# A minibinder for glutathione-specific gamma-glutamylcyclotransferase

The starting design was a helical, 90-residue minibinder set against a loop-rich surface of a seed plant glutathione-specific gamma-glutamylcyclotransferase. All structures and binding effects described here were computed, and only experiments could confirm them.

Target sequence: MVFWVFGYGSLVWNPGFDYDEKIVGFIKDYRRVFDLACIDHRGTPESPARTCTLEEKEGAICWGTAYCVRGGPEREKLAMQYLERRECEYDRKTIVTFFKEGDSQHPALTDVIVFTSTPDKVNNKYYLGPAPLEDMARQIATAYGPCGNNRDYLFLLEKAMHDIGHEDNLVIELANEVRKVLGVGNVLTNVATAQLPHPPHVSIPSRQLQPLPEPIVLDG

Starting design: MRELDFDPDNTERPAEEFYDYARREYPDFNFFRDVDDDTRRDFIRNIFDFFAENPGHLDVVRDRYGRDPDLDYVTIDDVFDSVFRGYFRQ

The predicted pose of the binder on its target:
């Protein structure tokens, strides 16, 4: 039995578990959206964050990373238990077909697990749905929780997608709009490349409500 | 102080006790292997500081992550699951 999981949000830069293989590629008929609320770790019930999920969309593609865990049923079970605890607000596990860069005709993997969330407010209290870009950006710029800022999540995802060579238009547009809200132009942040496991944001805990730009990392 | 009871109002809160508990109970998190001790302690301190400033948020943790519905307090394990799982969540 081979265990594969597809990452499209923080799994791209922050898997948090030991894996045997990582492959850059895409899945078909899904697109990345920021329609899922976070009320506990990147936001609060009073000021919810926006985090990623997938929306079914015929003809769309979603770039990300697939991770493999081998080593027998016990190790695979532990990886799945970790992922289920980690992705507890993602109420759907779907099997998808995964394609490598350069070959959209022949599947590289056929039994890849992806965690998504039910896309309607009736059956999913964490589903916010679409909103105008500027409204989503104001929300992301200001929400924070005990785990850190919503805006840092978005900027790390933007960096991660850039680093794997397959930027996402919505991520870029939303990140640019968040920078506008914060009063930061398109200053190329020199945020250190995310390394796994990525440390939590341990910077100033007091008053994380203020929108702040990503720091520019200076060499030397 | 109760070892399993998370109380952000304790002024001498033992961030190191919370860190040691989390490392013992969740040794497979790469965070505890690849991040220096000072950064880990600062992260844990920031968790305590957040809940000290936002004590009503403990109800959110209990409602979402509470493992024992008969407890009238939030455990260290509940806080750890809330924040560390959230740190990784997509």

From binder helix 3, F50 lay against target Y144, G145 and P146. Helix 4 gathered H57, V60, R64 and Y65 around target D40. In helix 5, D81 formed a salt bridge with target R85, and R89 formed others with target D40 and E89. The terminal Q90 made hydrogen bonds around target Y8 to S10.

## 1. D81A

Replacing D81 in binder helix 5 with alanine was predicted to leave binding about the same, and the substitution was not kept. The salt bridge to target R85 disappeared, but the binder shifted and its own R85 paired with target D40 and E89, which may have compensated.

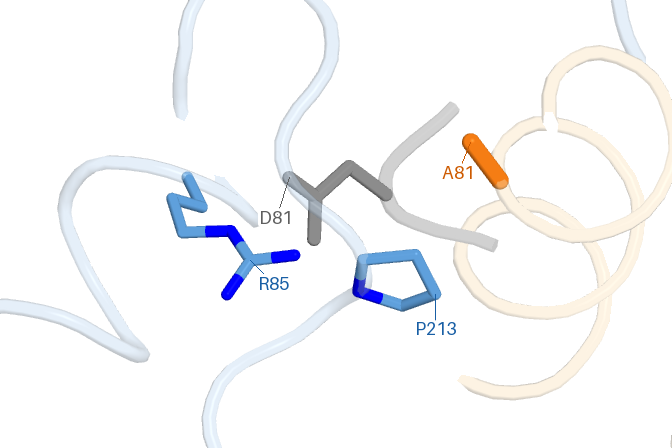
Binder substitution D81A beside target R85 and P213, with the old side chain gray, the new one orange and target residues blue. Throughout, dashed lines are the polar contacts of just the one model drawn; the text goes by what most predictions agree on, which may be fewer bonds.

## 2. R33Y

R33Y, in binder helix 2, was expected neither to help nor to hurt appreciably. Neither side chain held a lasting contact with the target, which probably explained the indifference despite a shift in pose. The starting design remained the best design so far.

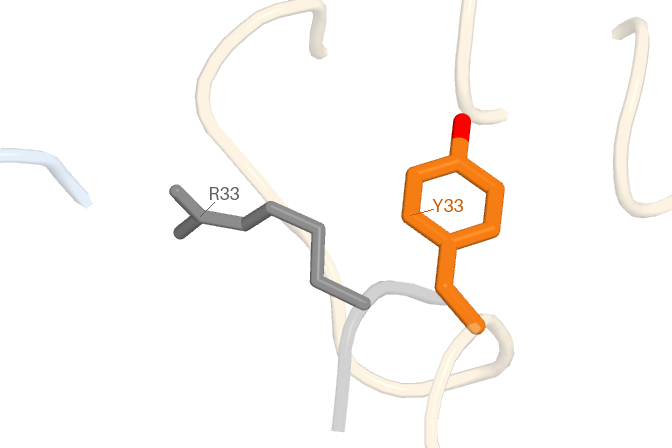
Binder substitution R33Y, with the old binder laid onto the new pose and no target residue near enough to draw.

## 3. H57F and Q90L

Together, H57F in helix 4 and Q90L at the binder's end were predicted to diminish binding greatly, and both were dropped. H57 had hydrogen-bonded to the backbone of target D40, and Q90 to that of target Y8 and G9. The variant could not be placed reliably. Nonpolar side chains cannot make those bonds, although either substitution might have caused the loss.

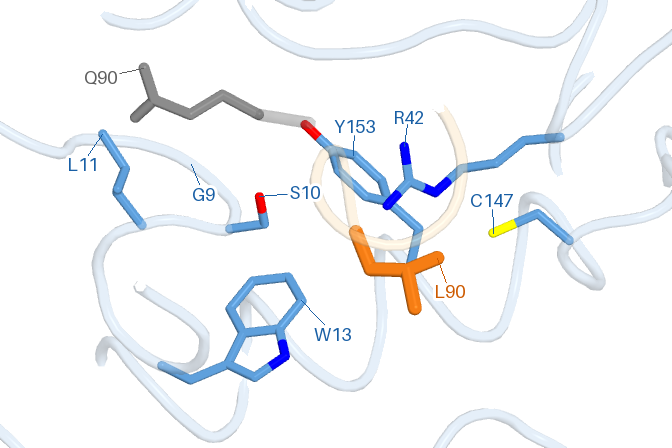
Binder substitution Q90L laid onto the earlier pose, near target G9, S10, L11 and Y153.

## 4. G86E

G86E in binder helix 5 was expected to hurt severely and was discarded. The glycine had only grazed target H41, R42 and C147, and with glutamate no dependable pose emerged. A larger, negative side chain may have been hard to accommodate so near target D40 and E89.

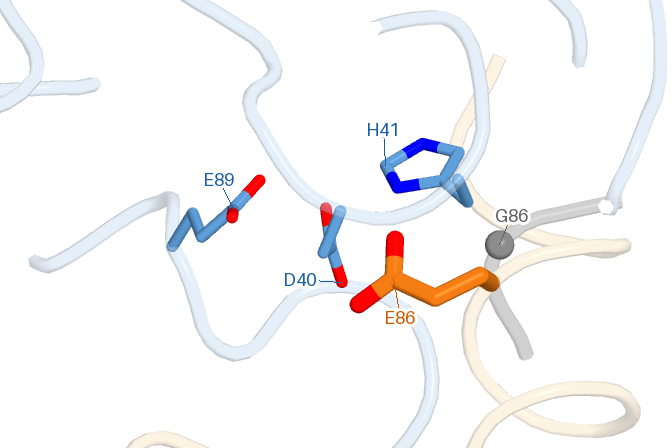
Binder substitution G86E laid onto the earlier pose, with target D40, H41 and E89.

## 5. D34Q and H57D

This step combined D34Q in binder helix 2 with H57D in helix 4 and was predicted to diminish binding, so neither was kept. Q34 merely brushed target P199. H57 had rested against target D40, T44 and P146, whereas D57 lost that packing and the hydrogen bond to D40, and sat near target E46. Lost contacts and charge repulsion offered a plausible explanation, though H57D was not tested alone.

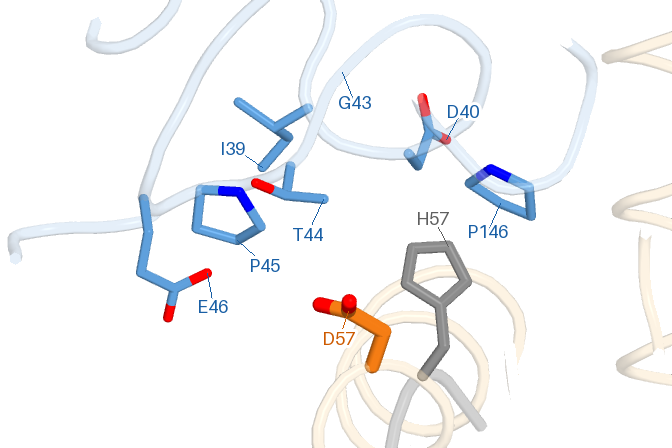
Binder substitution H57D among target D40, T44, P45, E46 and P146.

## 6. F50M

Methionine in place of F50, in binder helix 3, was expected to hurt badly, and phenylalanine stayed. Its ring had covered target Y144, G145 and P146, while the variant's placement was uncertain. A flat ring probably suited this glycine and proline surface better than a flexible chain did.

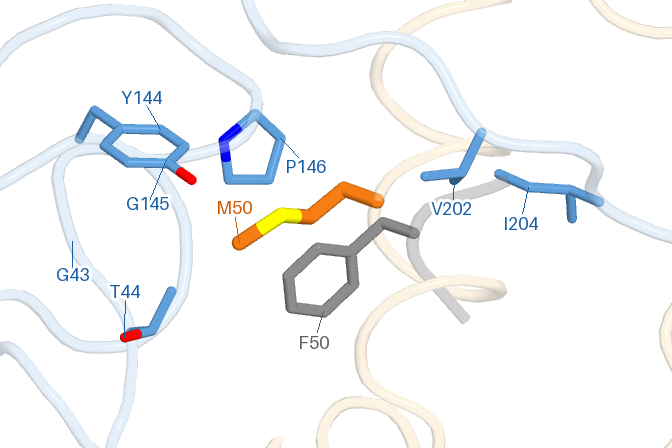
Binder substitution F50M near target Y144, G145, P146 and V202.

## 7. V60G

V60G in binder helix 4 was predicted to diminish binding and was set aside. Valine had nestled against target D40 and P45, but glycine made no lasting contact. In the shifted pose, binder R89 also lost its salt bridge to target D40. Glycine may have both left a gap and loosened the helix.

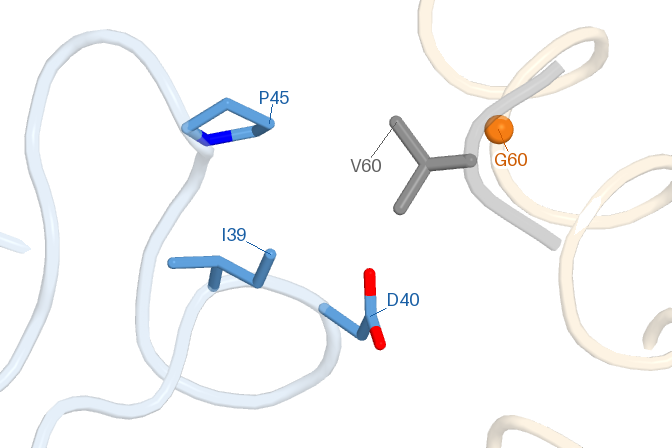
Binder substitution V60G with target I39, D40 and P45.

## 8. N46D and S82A

Pairing N46D in binder helix 3 with S82A in helix 5 was expected to hurt greatly, and neither went forward. N46 had only skimmed target H201 to S203, and S82 target D40 and H41, yet the variant found no convincing placement. Such faint contacts did not explain the loss or single out either substitution.

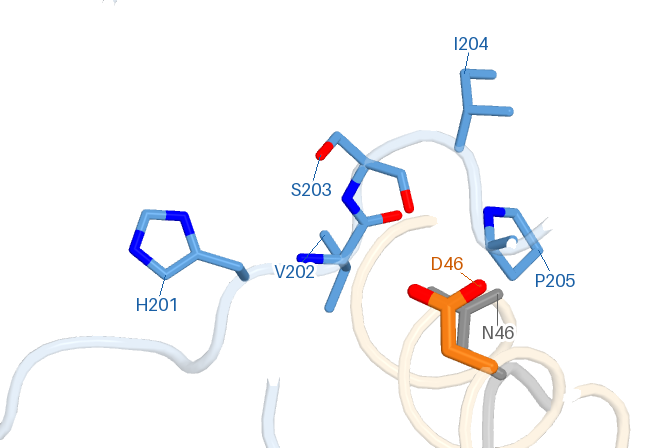
Binder substitution N46D laid onto the earlier pose, alongside target H201 to P205.

## 9. F84E

F84E in binder helix 5 was predicted to boost binding, and the variant became the best design so far. Phenylalanine had no steady partner, whereas glutamate formed a salt bridge with target R85. As the pose shifted, binder R85 paired with target D40 and E89, and binder N30 bonded to the backbone of target G16, although binder Y65 let go of target D40. Better charge matching probably underlay the gain.

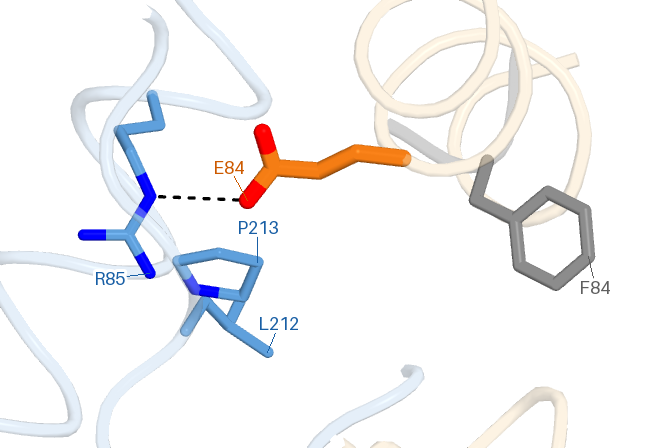
Binder substitution F84E with target R85, L212 and P213.

## 10. R64P and R85E

Added to the F84E design, R64P in helix 4 and R85E in helix 5 were predicted to diminish binding sharply, and both were rejected. Each arginine had formed salt bridges with target D40 and E89. Proline instead leaned on target I39, while glutamate kept contact with target H41 but brought negative charge close to D40. Lost ion pairs, repulsion and helix distortion could all have contributed.

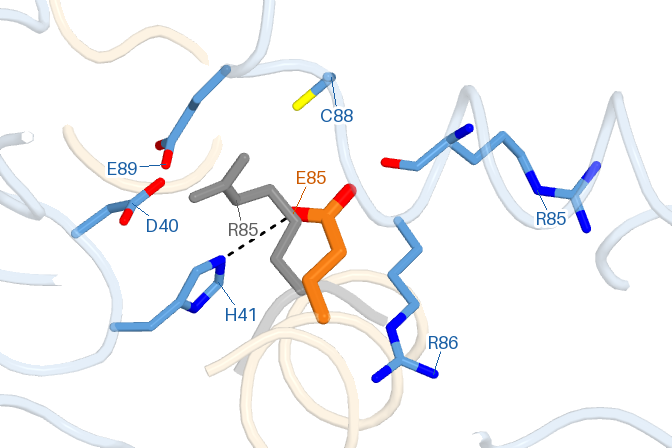
Binder substitution R85E near target D40, H41, R86 and E89.

## 11. F43W

Enlarging F43 to tryptophan in binder helix 3 was expected to hurt, so phenylalanine was retained. It had by now settled against target C147, whereas tryptophan met target P197 and P199. Binder I47 also left target C147, and binder R33 lost a salt bridge to target D18. The bulkier ring may have drawn the binder into a poorer position.

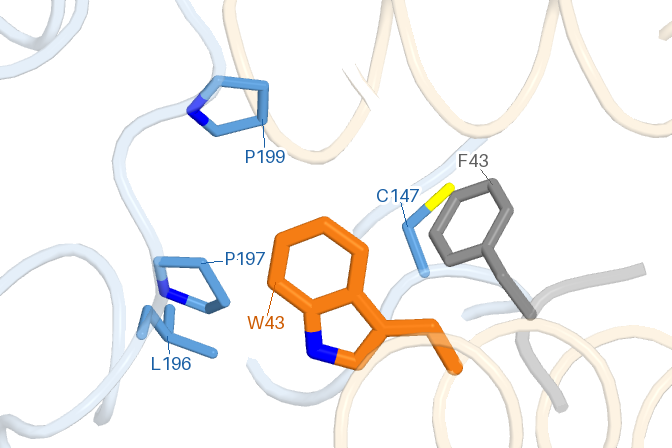
Binder substitution F43W with target C147, L196, P197 and P199.

## 12. I76Y

I76Y in binder helix 5 was expected to help, and it joined F84E in the best design so far. Neither isoleucine nor tyrosine engaged the target steadily. The pose moved and binder I47 lost contact with target C147, so the contacts left the gain unexplained.

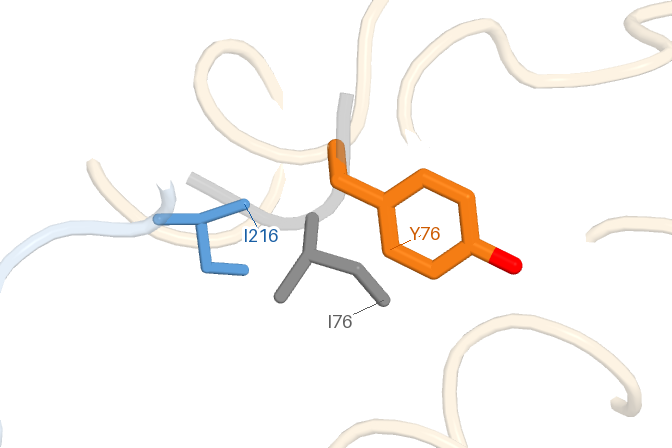
Binder substitution I76Y with target I216.

## 13. V61P

Proline at V61, in binder helix 4, was predicted to diminish binding drastically and was not adopted. Valine had made only glancing contact with target D40, and the variant had no trustworthy pose. Lacking a backbone amide hydrogen, proline may have disrupted the helix that presented H57, V60 and R64.

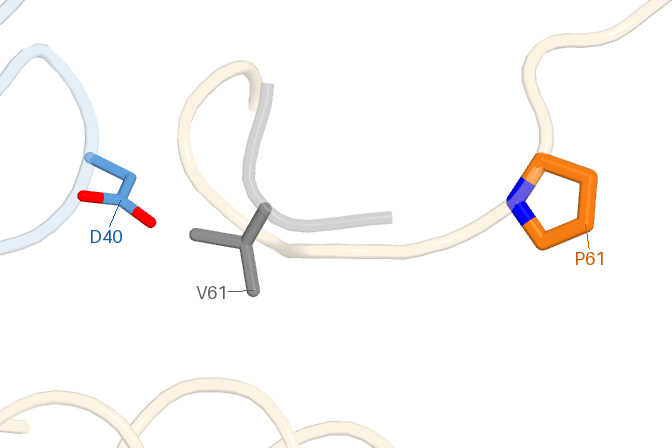
Binder substitution V61P laid onto the earlier pose, beside target D40.

## 14. E84F

E84F restored the original residue in binder helix 5, now alongside Y76, and was expected to hurt greatly. The salt bridge to target R85 vanished, as did the links from binder N30 and R33 to target G16 and D18. New packing elsewhere apparently could not compensate. This supported the interpretation of step 9, and E84 stayed.

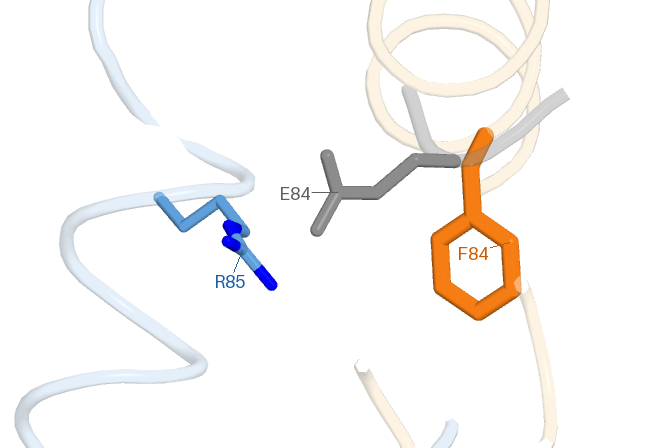
Binder substitution E84F with target R85.

## 15. F50Y and S82F

The combination of F50Y in binder helix 3 and S82F in helix 5 was predicted to boost binding, and both were kept. Tyrosine preserved the ring contact with target Y144 to P146. Serine had scarcely reached the target, but F82 lay against target D40, H41 and P146, with its backbone hydrogen-bonded to H41. Binder Y65 also bonded to target H41, and binder I47 regained target C147. Fuller packing was a plausible cause, though neither substitution was tested alone.

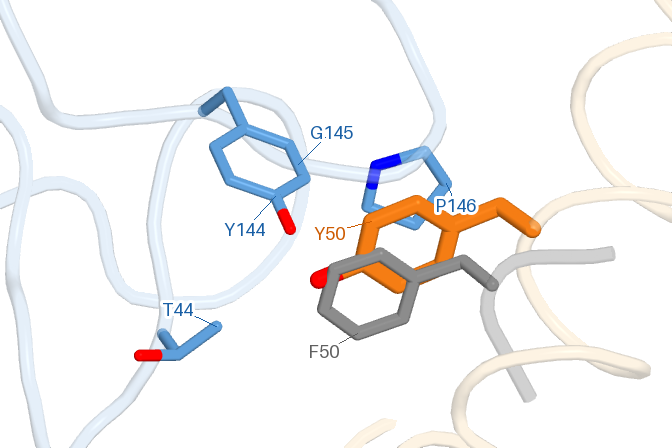
Binder substitution F50Y with target T44, Y144, G145 and P146.

## The resulting design

The best design overall came from step 15 and carried F50Y, I76Y, S82F and F84E. It was predicted to bind far better than the start, with a confidently modelled interface.

Final sequence: MRELDFDPDNTERPAEEFYDYARREYPDFNFFRDVDDDTRRDFIRNIFDYFAENPGHLDVVRDRYGRDPDLDYVTYDDVFDFVERGYFRQ

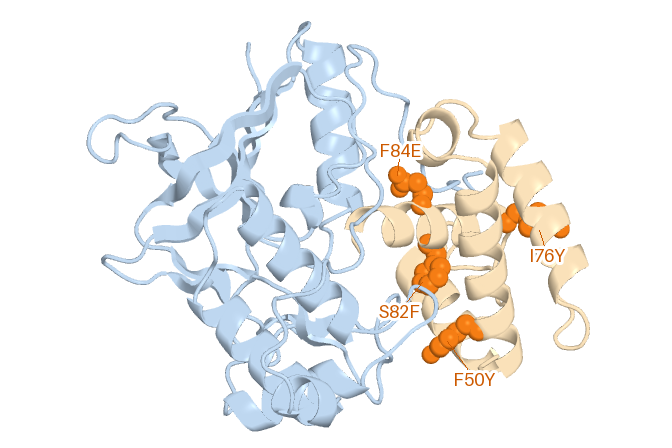
The whole final complex, with the target pale blue, the binder pale orange and side chains that differ from the start as orange spheres.

## What the target asked of a binder

The predictions favored close packing over the target's Y144 to C147 loop, with phenylalanine or tyrosine at binder position 50 and phenylalanine rather than tryptophan at 43. Around target D40 and H41, they favored a hydrogen-bonding histidine at binder position 57, a compact hydrophobic valine at 60 and, at least alongside Y50, phenylalanine at 82.

They also favored complementary charges: arginines at binder positions 64 and 85 facing target D40 and E89, and glutamate at 84 facing target R85. That glutamate had the clearest support, having been tested in both directions. Tyrosine at binder position 76 was preferred without an evident interface role.

The predictions argued against proline in binder helix 4, methionine at 50, glycine at 60 and glutamate in place of G86. Less conclusively, because the substitutions came in pairs, they discouraged removing polar side chains from binder positions 57 and 90, or placing acidic ones at 57 and 85, next to the target's own carboxylates.